User: What surface does this nanobody cover on its target, the lactose/cellobiose-specific IIB subunit of a Clostridia phosphotransferase system?

Target: MRSNGKRVVLVACGTGIATSTVVAERVKKIIEENAINADVVQCKMSEVASRENEADLLVTTSILPKTYKIPVVNAMGYLTGMGVEKLDQQILDYLTLKNSEVKKSNG

Starting binder: QVQLVETGGGLVQAGGSLRLSCAASGRTFNIDAIAWFRQAPGTEREFVALILGFRMIDYADSVKGRFVISRDNDKNMAYLQMNSLKSEDTAIYYCGAVRRTGTLRFRSEESYEYWGQGTQVTVSS

Folding the sequences together gives this model.
Amino acid sequence: MRSNGKRVVLVACGTGIATSTVVAERVKKIIEENAINADVVQCKMSEVASRENEADLLVTTSILPKTYKIPVVNAMGYLTGMGVEKLDQQILDYLTLKNSEVKKSNG
Amino acid sequence: QVQLVETGGGLVQAGGSLRLSCAASGRTFNIDAIAWFRQAPGTEREFVALILGFRMIDYADSVKGRFVISRDNDKNMAYLQMNSLKSEDTAIYYCGAVRRTGTLRFRSEESYEYWGQGTQVTVSS
Repeated sequence: MRSNGKRVVLVACGTGIATSTVVAERVKKIIEENAINADVVQCKMSEVASRENEADLLVTTSILPKTYKIPVVNAMGYLTGMGVEKLDQQILDYLTLKNSEVKKSNG
Repeated sequence: QVQLVETGGGLVQAGGSLRLSCAASGRTFNIDAIAWFRQAPGTEREFVALILGFRMIDYADSVKGRFVISRDNDKNMAYLQMNSLKSEDTAIYYCGAVRRTGTLRFRSEESYEYWGQGTQVTVSS
């Protein structure tokens, strides 16, 4: 979160352009519906390492053979239809740190 | 298996500064968030600051503008620079860490898997 405080979300999925677009549109919807100051940037998985310094979160459906320096969310659930609400909440939690609420005092 | 060790605590006069360090060792890969919490006698552990990844940072209102959290991934270190210290900042300070897991409440102590044993900060008038 630099400059005007805008967060950057990278969306990268294997070789499937349609897959990446589906995930990117879902993330954009979360951003819009929650008035989050963030941008979505689609890129190739091969470009993630070079873009990490400018990004805050990676959302991907690919199996990752290496560790990235930014947090990573596996978004396969958007493609399978399983656990969609949990995925939405995870992305929201990552993007809205100071706006998260504590529902329980124990876990 | 991650071990966290806090250092840098001590006695300081009001208005002074201290820098806390949190050294992580063991299986430190994929630590998503590191946070500082504090606890004064007779109180619950209170959120102070967190860093998610390298740049997503949040502070408790009571320390905003005075404390700065940072992280050095190459050294497996996190830091809390505490400036303009007040007597109300007197507490044991703990660093906590969590790997990538499902939904997280980052300001809640229950979200953190690993904890250090703490370092005492005492601010005298």

Expert: It covers a hydrophobic patch formed by the target's P71, Y94 and L97, bordered by charged residues such as D56, K69 and D93. Numbering is sequential along each chain, with no antibody scheme. All structures and binding effects here are computed, and none is measured.

User: Does L52V+F54I in the binder strengthen, weaken or preserve binding?

Expert: It strengthens predicted binding, making this design the incumbent. In CDR2, the smaller V52 keeps leucine's contacts with target P71, Y94 and L97. Where F54 meets only target K69, the branched I54 also reaches N53 and I70. That may outweigh hydrogen bonds lost from CDR3, though neither change is isolated.

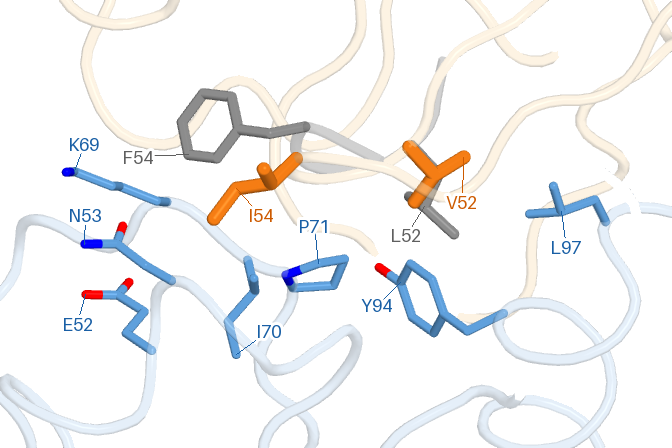
L52V+F54I near target K69, P71 and Y94, with old side chains gray, new ones orange and target residues blue. The close-ups each come from a single predicted structure, whose polar contacts are dashed; the discussion ignores those that don't recur across predictions.

User: Does N30S+D32N give better affinity than the incumbent?

Expert: Yes, better predicted affinity, and both CDR1 changes carry forward. S30 gives up contacts with target T67 and Y68. N32 keeps the hydrogen bond to target Y94 and adds one to the V72 backbone, plausibly because an amide can donate where aspartate cannot. The binder shifts, bringing its F29 onto target P65 and K66 but losing R55's salt bridge to target D56.

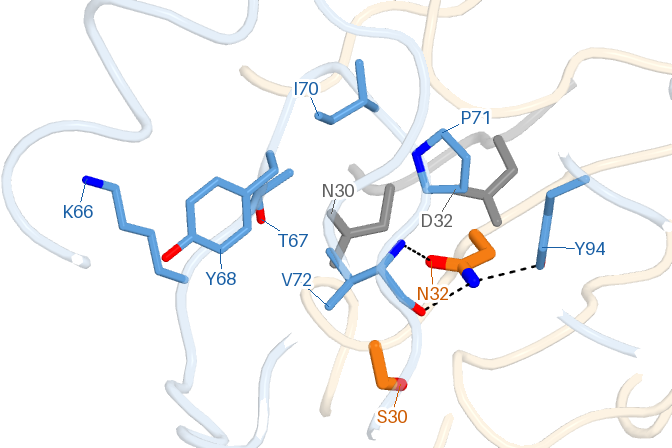
N30S+D32N near target T67, V72 and Y94.

User: After R55H+L104Y, does binding go down?

Expert: Yes, sharply in the prediction. The incumbent's R55 hydrogen-bonds to the backbone of target E52 and A55, while L104, in CDR3, rests on Q90, D93 and Y94. Histidine may be too short or tyrosine too bulky, but no reliable pose emerges to show either.

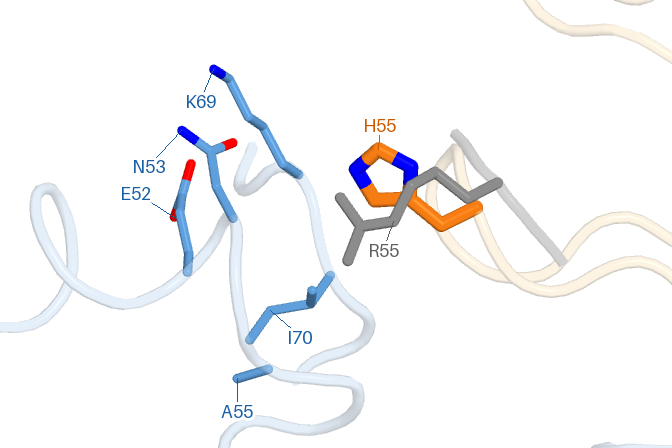
R55H near target E52, N53 and A55.

User: What is your estimate for G53R+F106W?

Expert: Much weaker binding, by this estimate, with an uncertain pose. Binder G53 only grazes target K69, I70 and P71, and F106 lies against Y94 and L97. Both replacements are larger, so crowding is possible.

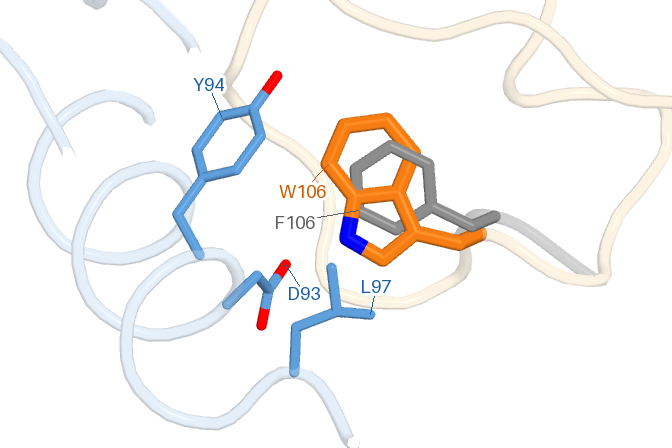
F106W overlaid on the earlier pose, near target Y94 and L97.

User: Does N32Q+R100D improve affinity?

Expert: No, predicted affinity is far poorer. The binder shifts, and Q32 trades its hydrogen bonds to target V72 and Y94 for one to the Y68 backbone. In CDR3, R100 bonds to the backbone of target L64 and K66, whereas D100 holds nothing steadily. A short acid is probably a poor partner for backbone carbonyls.

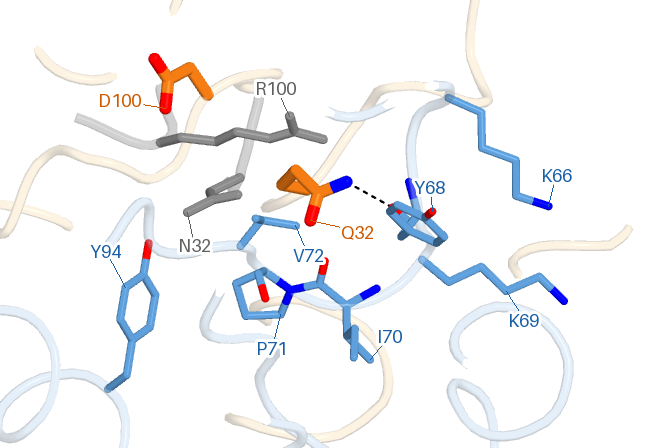
N32Q+R100D near target K66, Y68, V72 and Y94.

User: Does binding drop with R55N+R100I?

Expert: Yes, the modelled drop is large, and the binder cannot be placed reliably. Both arginines reach the target's backbone in the incumbent. Asparagine is much shorter, and isoleucine's side chain cannot hydrogen-bond.

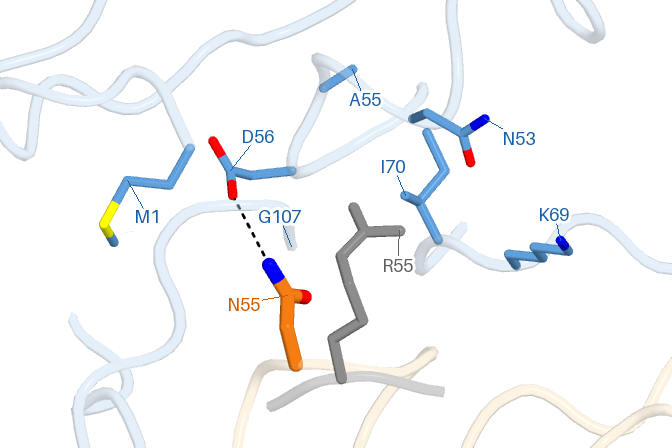
R55N near target N53, A55 and D56.

User: Would N32R strengthen, weaken or preserve binding?

Expert: It greatly weakens predicted binding and leaves the pose unresolved. Binder N32 fits against target P71, V72 and Y94, where a long, charged side chain probably lacks room.

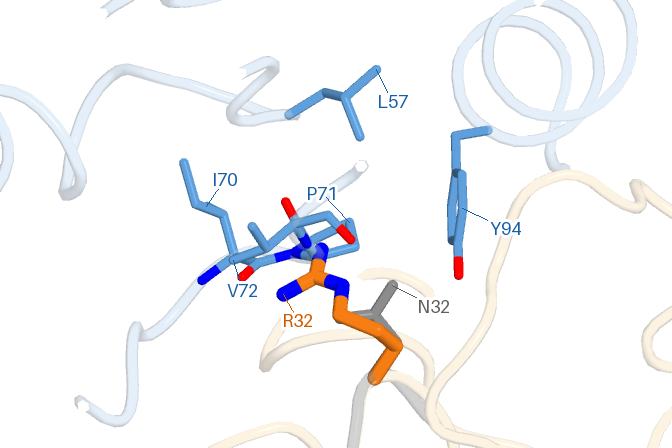
N32R overlaid on the earlier pose, near target P71, V72 and Y94.

User: Is affinity better with R55N alone?

Expert: No, it is predicted to be far poorer. Arginine's bonds to target E52 and A55 and its packing on N53 disappear, and N55 makes no lasting contact. This isolated change suggests that reach matters here.

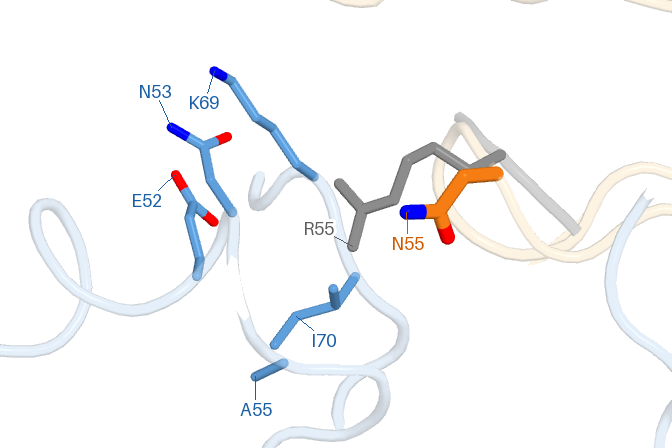
R55N near target E52, N53 and A55.

User: After V52T+R100K, does binding fall?

Expert: Yes, steeply in the prediction, with no dependable pose. Threonine brings a hydroxyl to valine's hydrophobic seat on target P71, Y94 and L97. Lysine keeps the charge but may not bridge target L64 and K66 as arginine's broad tip does.

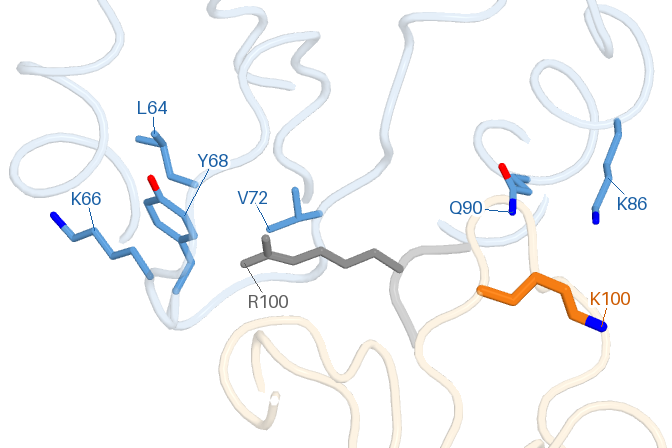
R100K overlaid on the earlier pose, near target L64, K66 and V72.

User: How do you estimate V52M+F106D?

Expert: Much weaker binding, by this estimate. M52 keeps valine's partners, target P71, Y94 and L97, while D106 loses phenylalanine's hold on Y94 and L97. An acid replacing a ring beside a hydrophobic patch is the likelier cause, though it is not isolated.

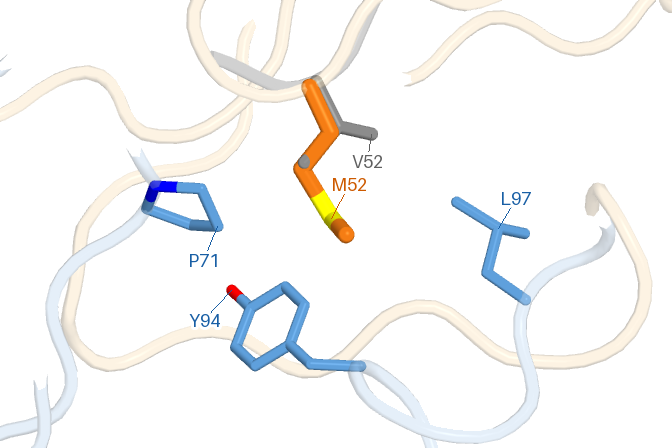
V52M near target P71, Y94 and L97.

User: Does F29Y+G53L beat the incumbent's affinity?

Expert: No, predicted affinity is far poorer, and the pose is uncertain. Tyrosine adds a hydroxyl to the ring lying on target P65 and K66. Leucine adds bulk where glycine skims target K69 to P71. Either could disturb the fit.

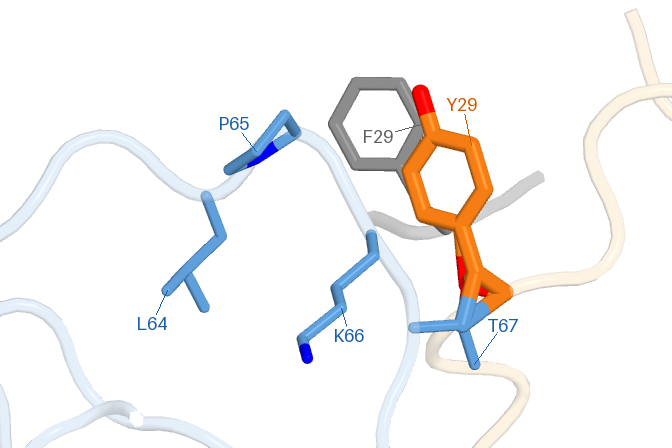
F29Y near target P65 and K66.

User: With D58N, does binding go down?

Expert: No, predicted binding goes up, and this design becomes the incumbent. In CDR2, D58 only brushes target S100, whereas N58 hydrogen-bonds to the K98 backbone. Binder I57 and Y59 also gain bonds to target N99 and S100. A neutral donor seems to let this stretch settle against the target's tail.

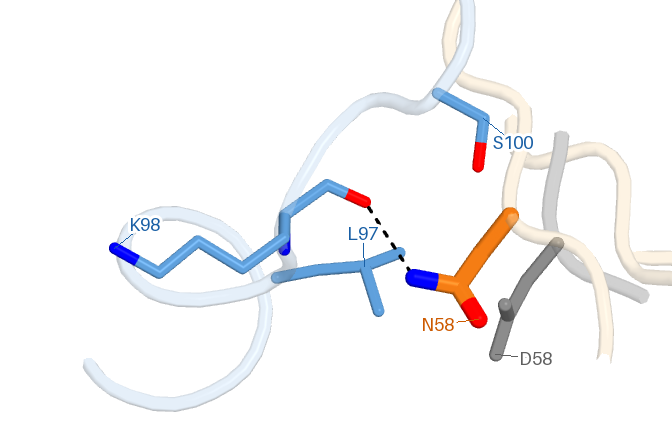
D58N near target L97, K98 and S100.

User: Does L104M+F106Y strengthen, weaken or preserve binding?

Expert: It greatly weakens predicted binding, and no convincing pose appears. Binder L104 and F106 both lean on target Y94, with F106 also on L97. A more flexible chain or an added hydroxyl might upset that packing, but the contacts cannot say which.

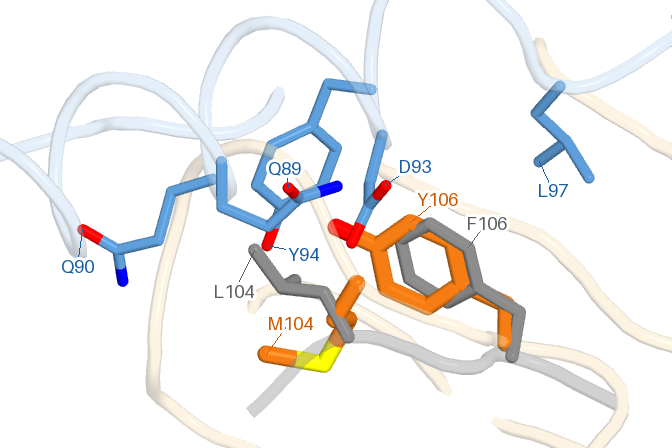
L104M+F106Y overlaid on the earlier pose, near target D93, Y94 and L97.

User: Does N32Q+N58D give better affinity?

Expert: No, computed affinity is far poorer. Q32 keeps the hydrogen bonds to target V72 and Y94 this time, but stops packing on Y94. Returning to D58 loses the bond to target K98, and binder I57 loses its bond to N99. Both changes may contribute.

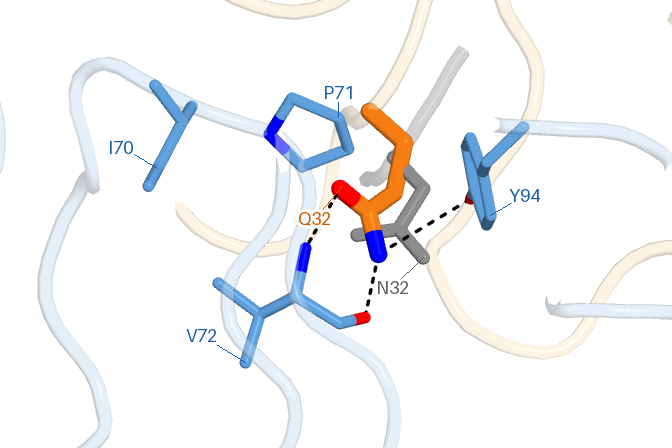
N32Q near target P71, V72 and Y94.

User: Does binding decline after L104T+F106R?

Expert: Yes, heavily in the prediction, with no trustworthy pose. Two hydrophobic side chains covering target Y94 and L97 become polar or charged, which probably suits that surface poorly.

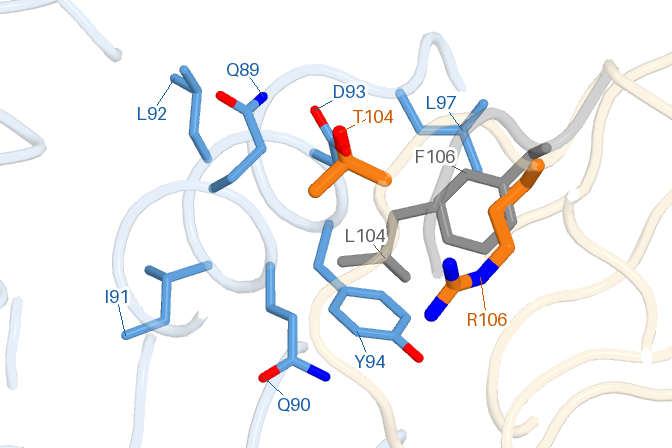
L104T+F106R overlaid on the earlier pose, near target D93, Y94 and L97.

User: What is your estimate for N58D+R100F?

Expert: Much weaker binding, by this estimate. D58 touches target L97 instead of bonding to K98. F100, whose ring cannot replace arginine's bonds to target L64 and K66, finds no stable contact. The binder shifts, and its N32 loses the bond to target V72.

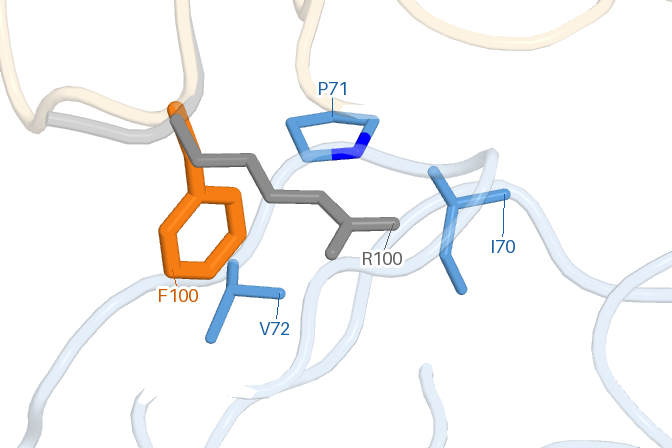
R100F near target P71 and V72, with the old binder overlaid on the new pose.

User: Is affinity better with N32S?

Expert: No, it is predicted to be far poorer, with an unresolved pose. Serine is polar but probably too short to link target V72 and Y94 as asparagine does.

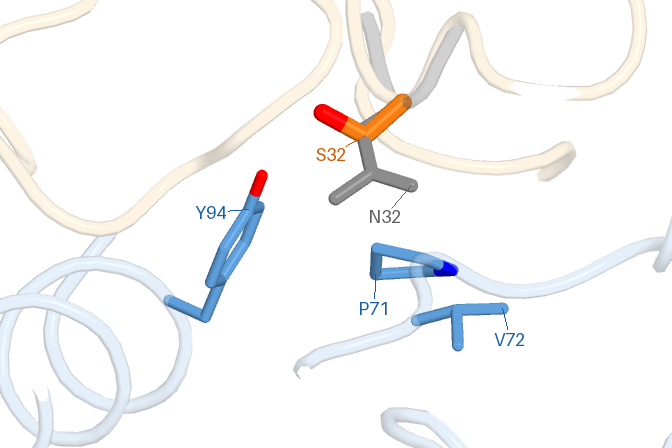
N32S overlaid on the earlier pose, near target P71, V72 and Y94.

User: After G53I+R55Q, does binding go down?

Expert: Yes, sharply in the prediction, and the placement is unreliable. Isoleucine may crowd target K69 to P71, while glutamine lacks the length and charge that arginine brings to the backbone of target E52 and A55.

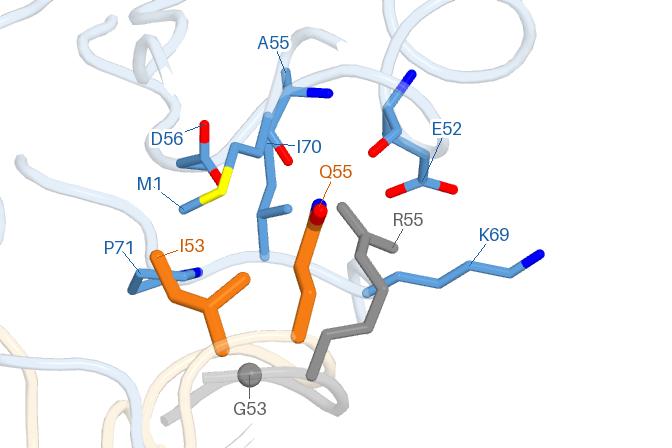
G53I+R55Q overlaid on the earlier pose, near target E52, A55 and P71.

User: Does L104I strengthen, weaken or preserve binding?

Expert: It roughly preserves predicted binding, so the incumbent stays. Leucine touches target Y94, whereas isoleucine touches D93. Similar size and hydrophobicity may explain the tolerance.

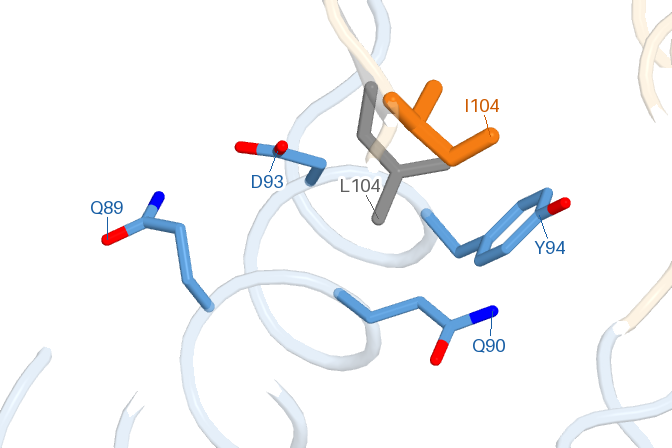
L104I near target D93 and Y94.

User: Which design is best overall, and what does this target want?

Expert: The best carries N30S+D32N+L52V+F54I+D58N, with a confidently modelled interface and far better predicted binding than the start.

Final binder: QVQLVETGGGLVQAGGSLRLSCAASGRTFSINAIAWFRQAPGTEREFVALIVGIRMINYADSVKGRFVISRDNDKNMAYLQMNSLKSEDTAIYYCGAVRRTGTLRFRSEESYEYWGQGTQVTVSS

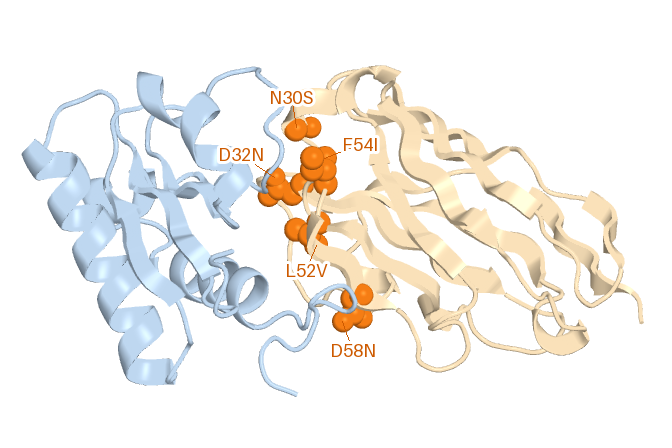
The whole final complex, with the target pale blue, the binder pale orange and side chains that differ from the start as orange spheres.

The predictions favor a hydrophobic center, with binder L50, V52, L104 and F106 covering the patch of target P71, Y94 and L97. Isoleucine also serves at 104. At the edges, binder F29 rests on target P65 and K66, and I54 on K69.

They also favor hydrogen bonds to the target's backbone: asparagine at binder position 32 for V72, asparagine at 58 for K98, and long arginines at 55 for E52 and A55 and at 100 for L64 and K66.

Single changes argue against arginine or serine at 32, asparagine at 55 and aspartate at 58. With less certainty, since the changes come in pairs, the predictions also discourage replacing R100, enlarging G53, or adding polarity at 52, 104 or 106.